Engineer: The target is a glucosaminidase domain-containing protein from Bacillota: MSSSGTGQSLRGSSANAQKLNTQLGGVLKNYGGTIEKLAQKYNIDPALGAAIIMHETGNGTSNAAKSKNNVGGMMGKNGLITYPSIEAGIDAMFSNLKRNYFDSGLTSIEAIQKKYAPIGAKNDPTGLNKNWVPAVTKYYNALRR

The starting design is a 63-residue minibinder: LYLPHDEFVKYIKDLEKKDPKLYKRVEKLLKEKGINEDESPAKEFKSAFFDSLEEAKKELAAQ

Predicted starting complex, target first:
């Protein structure tokens, strides 16, 4: 099934390490294989995971990605989390997607956005959340076959 | 209620010190929503936190 929409379930795989590596930059350069491996571990489409990571990090250029290995915008009560490696940061992002989204049946870009970055959220006064689906979809389509 | 990461962390810590009963209820609501307050995406954590804060205030005011 070809997917260009935001409502399709994104279990399984529509990309591989080589295709991912053609698009990944910054601290994510050459991490296509790592993303593919961890996506398979959690039964999530690697192109979806890469698309979210690229959107969240400005394709590996964010300060959190460069200085904290934090590719998912992950925080705790004490602030942004520092991970021991980019691989650990990617694993944390996929683990959260599985536990809080895919395990509950929220497996499409549109369904994930409604919980992850809700439109009209009080913590988004400039309305940037409405751009999440279009941006992640653009990355996803560029990364898939 | 937009807050940079550092201001959000300060808000949480001040709330826990100032009103521990309210804060404990917020933590319970976050857990029910599946939010791990030790490791969650910041956008999701902040949104759920303020939703939970509003819910907790209403529940405690009704008691």
């Amino acid at each position: 099934m070809s997917s260009s929409g935001t409502g399709q379930s994104l279990r399984g795989s529509s990309a591989n390490a080589q295709k991912l590596n053609t698009q990944l930059g910054g601290v994510l350069k050459n991490y296509g294989g790592t993303i593919e491996k961890l996506a398979q571990k959690y039964n999530i489409d690697p192109a979806l995971g890469a698309a979210i990571i690229m959107h969240e990090t400005g394709n590996g250029t964010s300060n959190a990605a460069k200085s904290k290995n934090n590719v998912g915008g992950m925080m705790g009560k004490n602030g942004l989390i520092t991970y021991p490696s980019i691989e650990a940061g990617i694993d944390a992002m996929f683990s959260n997607l599985k536990r809080n989204y895919f395990d509950s049946g929220l497996t499409s870009i549109e369904a994930i956005q409604k919980k992850y970055a809700p439109i009209g959220a009080k913590n988004d006064p400039t309305g940037l959340n409405k751009n999440w689906v279009p941006a992640v979809t653009k990355y996803y389509n560029a990364l898939r076959r | 209620l937009y807050l940079p990461h550092d201001e959000f962390v300060k808000y949480i810590k001040d709330l826990e010190k100032k009103d521990p009963k309210l804060y404990k209820r917020v933590e319970k609501l976050l857990k029910e929503k599946g939010i791990n307050e030790d490791e969650s995406p910041a956008k999701e954590f902040k949104s759920a936190f303020f939703d939970s804060l509003e819910e907790a205030k209403k529940e405690l005011a009704a008691q």

Analyst: All structures and outcomes here are computed predictions, unverified by measurement.

Engineer: I'm thinking about H5D/F8Y/N36D for the binder. Worth it?

Analyst: Probably not; binding is predicted to fall. In helix 1, positions 5 and 8 still rest against target L80 and M75, and loop residue D36 gains a salt bridge to target R99. Binder F45 loses contact with M75, which may offset that gain.

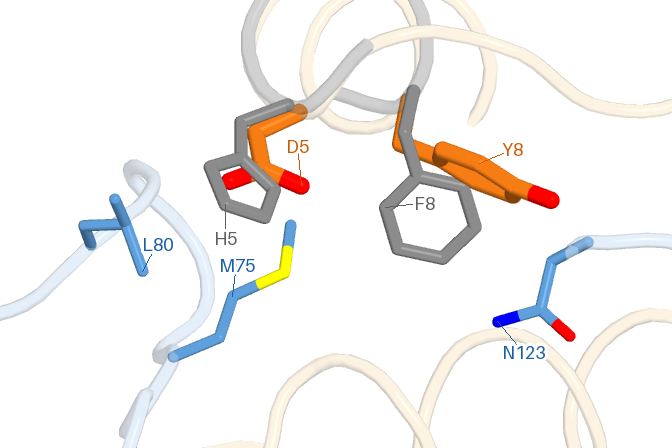
H5D/F8Y near target M75, L80 and N123, with old side chains gray, new ones orange and target residues blue. Only one of the repeated predictions is pictured each time, with dashes for its possible hydrogen bonds; some don't hold up in repeat predictions, and the text doesn't count them.

Engineer: Would E37S/K43Y/E44R make a stronger or weaker predicted binder?

Analyst: Much weaker in the prediction, with no reliable pose. The substitutions remove side chains that touch target K77, pair with target E56 and hydrogen-bond to target Y101, respectively. Their individual costs can't be separated.

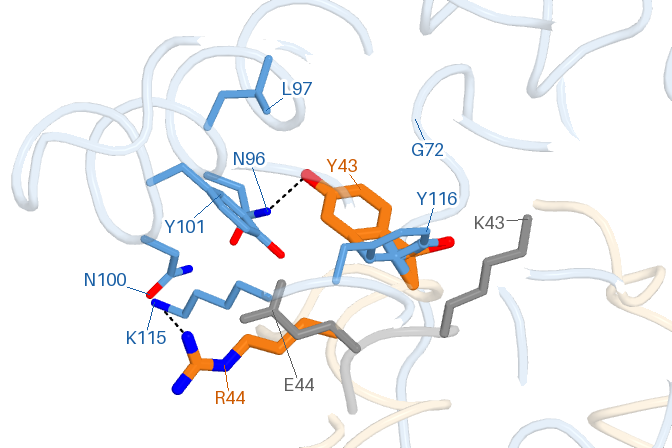
K43Y/E44R near target N96, Y101 and Y116.

Engineer: Does H5P/E39Y sacrifice predicted binding strength?

Analyst: Yes, a large loss is expected, and the binder's placement becomes uncertain. Originally, H5 lies against target L80, while loop residue E39 touches target I81 and hydrogen-bonds to target Y83. Proline may disturb helix 1, and tyrosine may fit poorly in the glutamate's site.

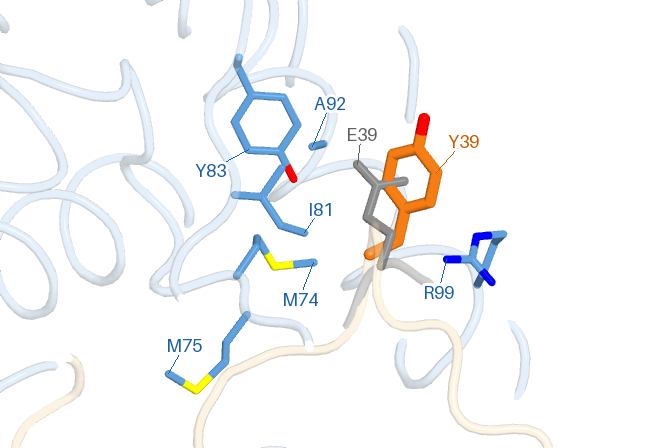
E39Y near target I81, Y83 and R99.

Engineer: Tell me whether L1Q/E44S improves the modelled affinity.

Analyst: Yes, predicted affinity improves, making this the current lead. In helix 3, E44 hydrogen-bonds to target Y101, whereas S44 bonds to the backbone of target K115 and Y116. The smaller residue may let the helix settle closer, since binder K43 and K46 gain packing against target A117 and M75. At the N-terminus, Q1 trades a backbone hydrogen bond with target K122 for packing, and may also contribute.

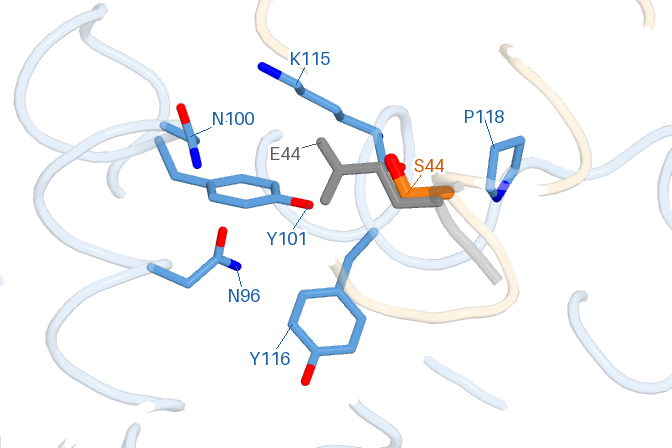
E44S near target Y101, K115 and Y116.

Engineer: Tell me plainly whether K13I/A42D/D51G is expected to help or harm binding.

Analyst: It harms predicted binding. Isoleucine can't keep K13's hydrogen bond from helix 1 to target N78, and D42 brings a negative charge near target E56, probably causing repulsion. D51 only grazes target N123, but glycine there could loosen helix 3.

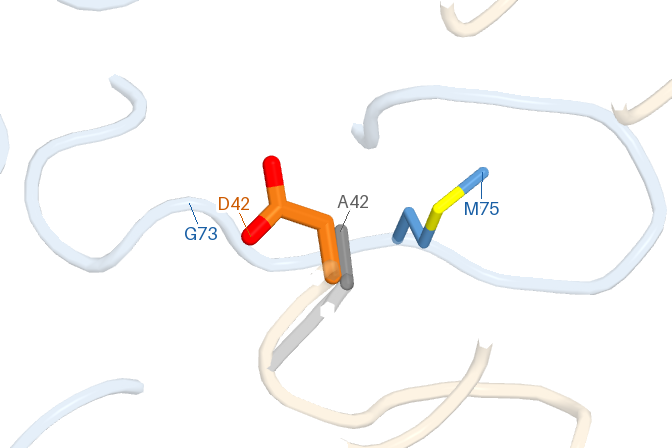
A42D beside target G73 and M75.

Engineer: Is H5D/A42H worth making?

Analyst: Probably not; weaker binding is predicted. D5 still touches target M75 and L80, and H42 keeps the backbone bond to target G73 while adding packing there. Binder K43, however, exchanges its salt bridge with target E56 for a hydrogen bond to target N129. These contacts don't single out a cause.

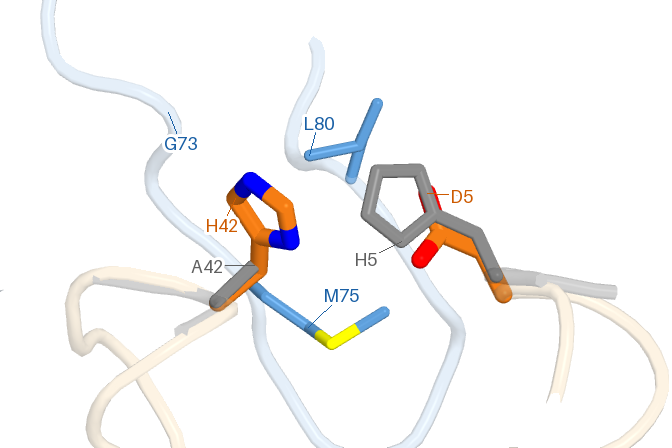
A42H/H5D near target G73, M75 and L80.

Engineer: With E37M/A42H/F45L, would you expect a stronger or weaker binder?

Analyst: Stronger, by prediction, so this becomes the current lead. Loop residue M37 keeps its backbone bond to target K77 and adds packing, plausibly along the lysine's hydrocarbon stem. H42 again adds contact with target G73, and L45 in helix 3 meets target M75 instead of G76 and K77. Together these may outweigh binder K43 losing its salt bridge to target E56.

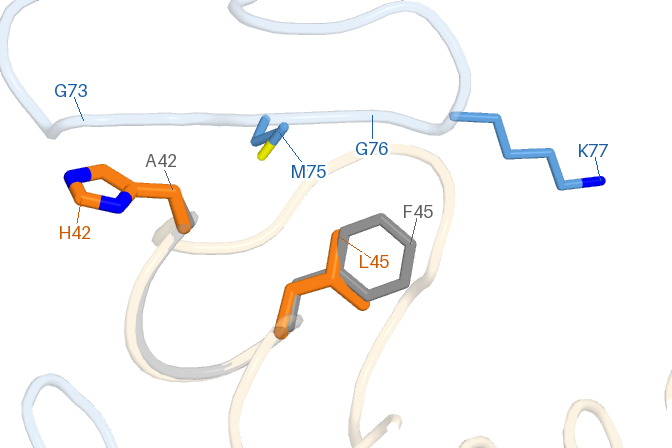
A42H/F45L near target G73, M75, G76 and K77.

Engineer: Does Y2F/H5P/S47A give up any computed binding strength?

Analyst: Yes, predicted strength drops. F2 retains contact with target N123 and P125, and A47 with target P118, but position 5 loses target M75. Binder G34 and S44 also lose hydrogen bonds to target K115, and the return of the bridge to target E56 apparently doesn't compensate.

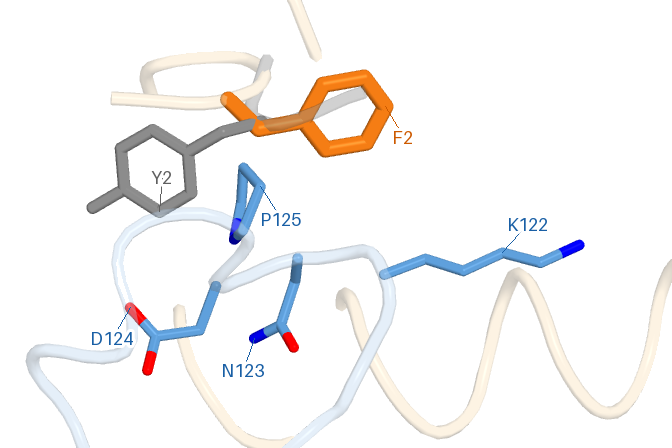
Y2F beside target K122, N123, D124 and P125.

Engineer: Does V9Y/M37F/E39Y improve predicted affinity?

Analyst: No, computed affinity drops sharply, and no dependable pose emerges. In the current lead, V9 and M37 lie against target K77, while E39 bonds to target Y83 and R99. The aromatic rings may crowd these sites, and tyrosine can't supply the glutamate's charge.

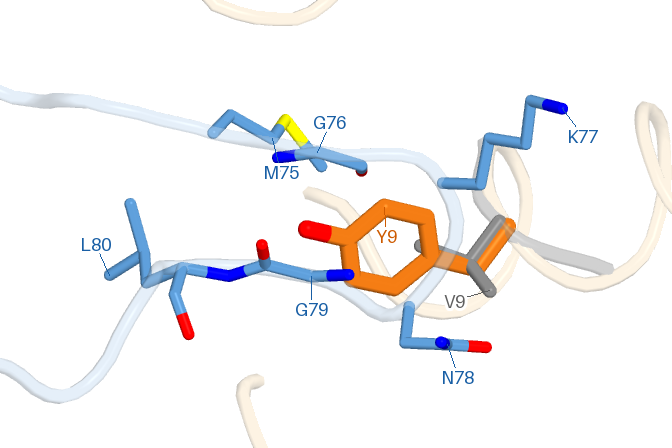
V9Y, laid onto the earlier design's pose, near target K77, N78 and L80.

Engineer: Plainly, should I expect F8S/P41E/K43R to help or harm?

Analyst: It harms predicted binding greatly, leaving the new contacts uncertain. F8 normally covers target M75, P41 sits against target M74 and Y116, and K43 touches target A117. Polar replacements at 8 and 41 probably forfeit hydrophobic packing, along with proline's rigidity just before helix 3.

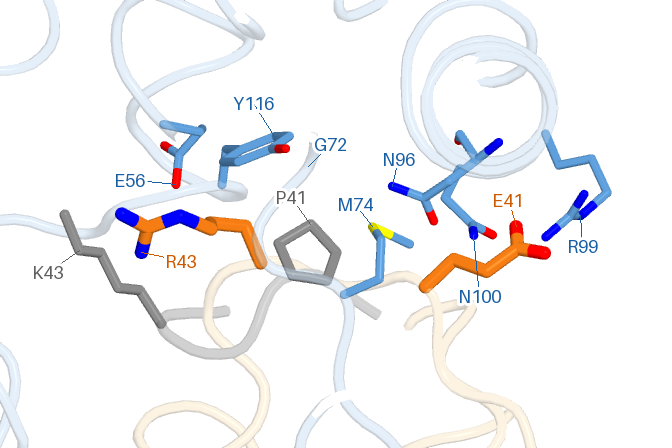
K43R/P41E, laid onto the earlier design's pose, near target E56, M74 and Y116.

Engineer: I'm considering Q1L/H5P/L45F. Worth it?

Analyst: Probably not; a steep fall in binding is predicted. L1 gains target P125, and F45 spreads from target M75 onto G76 and K77. But binder positions 5 and 46 lose M75, and binder E27 loses its salt bridge to K77. The added packing may come at its neighbors' expense.

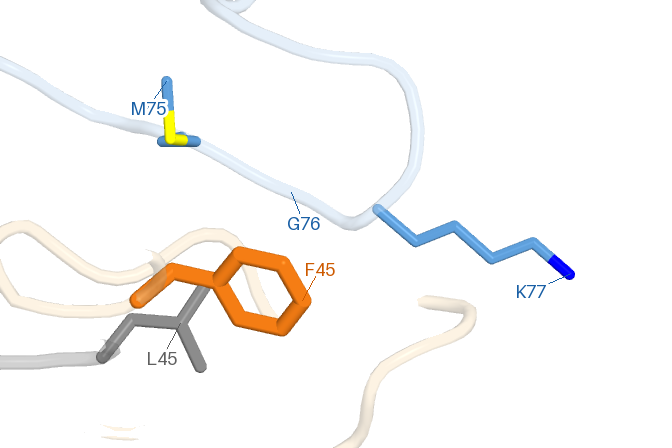
L45F beside target M75, G76 and K77.

Engineer: Would H5D/H42A/S44E come out stronger or weaker in the prediction?

Analyst: Weaker binding is expected. D5 loses target L80, A42 loses packing against target G73, and E44 returns to target Y101, giving up the bonds to the target backbone at K115 and Y116. That fits a preference for H42 and S44, although H5D clouds the comparison.

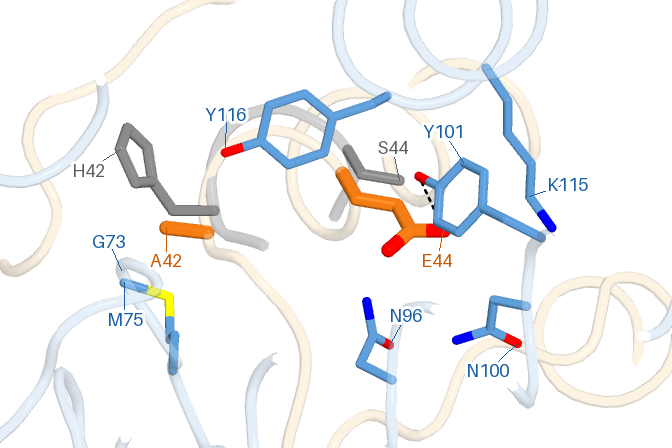
S44E/H42A near target G73, Y101, K115 and Y116.

Engineer: Does K33Y/E39R sacrifice modelled binding strength?

Analyst: Yes, a great deal is predicted to go, and the binder sits differently. Position 33 in helix 2 swaps a backbone hydrogen bond to target K115 for contact with target L128. R39 keeps none of the glutamate's contacts with target I81, Y83 and R99. Reversing the charge beside R99 plausibly disfavors the earlier pose.

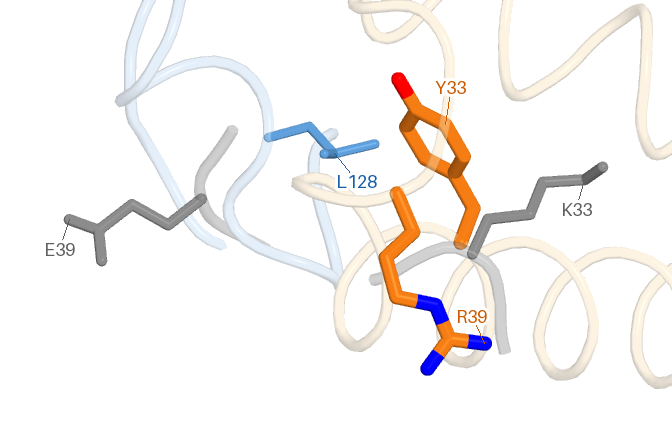
E39R/K33Y with target L128, the old binder laid onto the new pose.

Engineer: Can you tell me whether F8Y/N36D/F50Y improves computed affinity?

Analyst: Yes, predicted affinity rises, and this is now the current lead. Y8 keeps the ring against target M75, D36 turns an unengaged position into a salt bridge with target R99, and Y50 in helix 3 just brushes target N123. Binder Y2 shifts from target P125 to L128 and N129, while binder M37 loses its backbone bond to target K77. F8Y/N36D also appears in a losing variant with H5D, so the accompanying residues seem to matter.

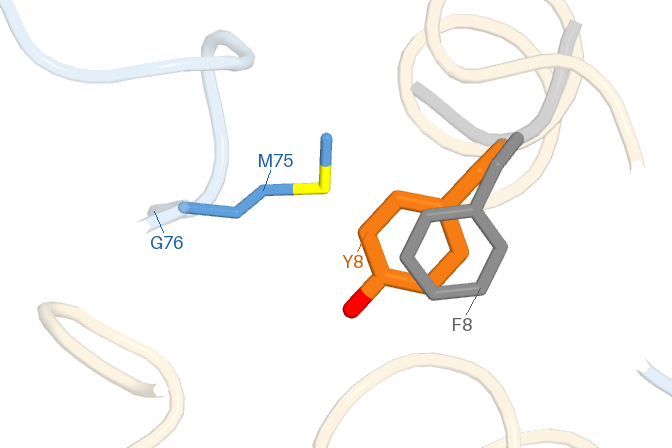
F8Y beside target M75 and G76.

Engineer: Does K13Y/E54Q help or harm predicted binding?

Analyst: It harms it, by prediction. Y13 loses the lysine's hydrogen bond to target N78, and Q54 in helix 3 gives up a marginal contact with target K122. The binder's N-terminal loop also loses packing against target L128 and N129 and a backbone bond to target N123.

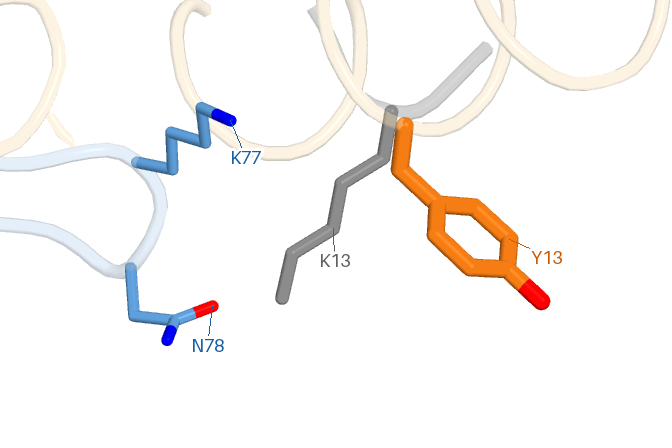
K13Y near target K77 and N78.

Engineer: Would S40R/L45M be worth it?

Analyst: Probably not; binding is predicted to fall a long way, with no trustworthy pose. In the current lead, S40 bonds backbone to backbone with target M75, and L45 leans on the same residue. Arginine could in principle keep that bond, but its bulk may not fit the loop. L45M could also be responsible.

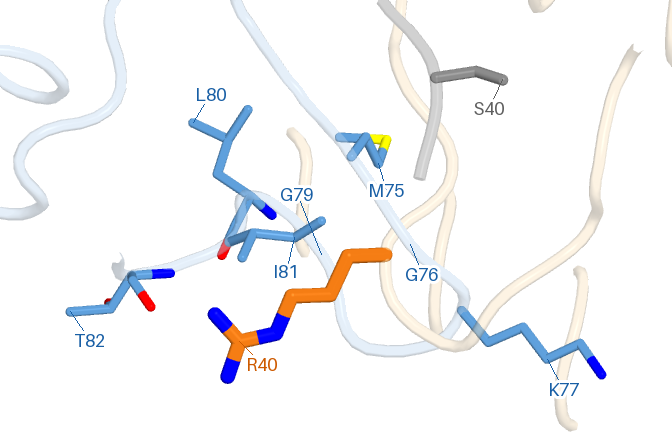
S40R, laid onto the earlier design's pose, near target M75, G76 and I81.

Engineer: With V9P/P41K/K46R, is the modelled binder stronger or weaker?

Analyst: Far weaker in the prediction, and it can't be placed reliably. V9 normally contacts target N78, P41 target M74 and Y116, and K46 target M75 and N123. Proline inside helix 1 probably disrupts it, while removing proline at 41 may relax the binding loop.

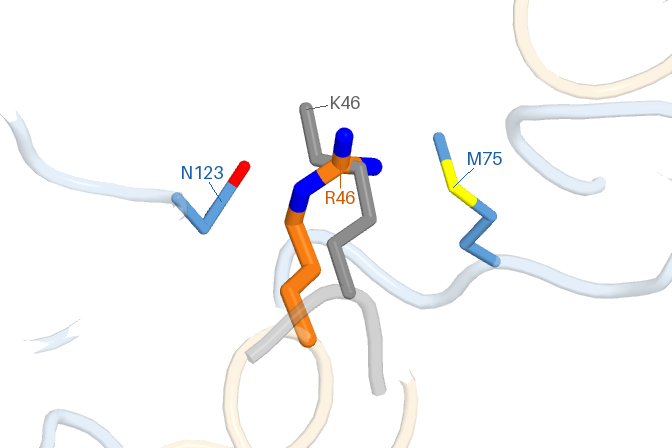
K46R, laid onto the earlier design's pose, near target M75 and N123.

Engineer: Does Y8W/K46T cost any predicted strength?

Analyst: Yes, the computed loss is large. W8 adds a hydrogen bond to the backbone of target G76, and T46 adds one to target N123. However, the shorter threonine no longer reaches target M75, and binder Y2 loses packing against target D124, L128 and N129. The lost packing may matter more than the new bonds.

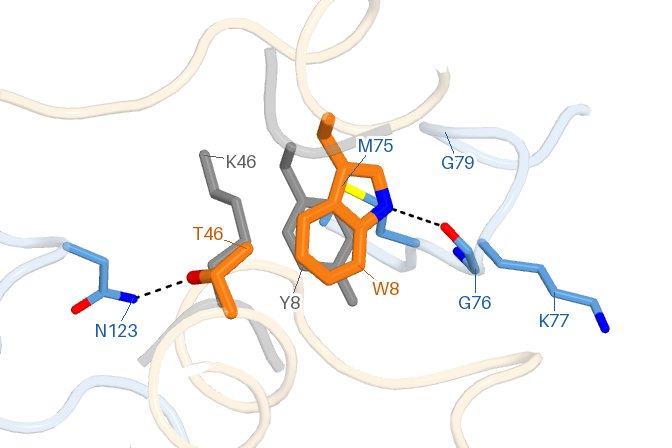
Y8W/K46T near target M75, G76 and N123.

Engineer: Which design is best overall?

Analyst: The one carrying L1Q/F8Y/N36D/E37M/A42H/E44S/F45L/F50Y, predicted to bind far better than the start: QYLPHDEYVKYIKDLEKKDPKLYKRVEKLLKEKGIDMDESPHKSLKSAFYDSLEEAKKELAAQ

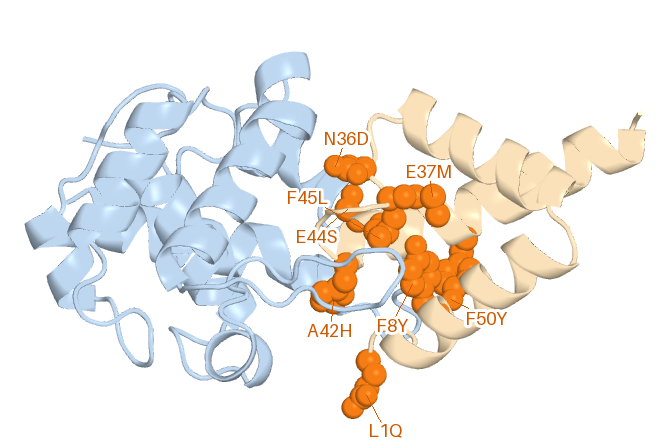
The final complex, with the target pale blue, the binder pale orange and side chains that differ from the start as orange spheres.

Engineer: What does this target want from a binder?

Analyst: The predictions favor surrounding target M75 with binder H5, Y8, H42, L45 and K46, a mix of rings and aliphatic chains, while binder S40 pairs with its backbone. In the binder's central loop, they favor acids at 36 and 39 facing target R99, methionine at 37 against target K77, and proline at 41 against target M74 and Y116. Binder position 44 seems to suit a small hydrogen-bonding side chain. Binder lysines at 13 and 43 meet target N78 and E56, and binder Y2 extends the interface to target L128 and N129.

Every variant combines substitutions, so these individual preferences are inferences. The predictions argue against replacing binder H5, K13, E39 or P41, shortening binder K46, putting proline in the middle of helix 1, or placing like charges beside target E56 or R99.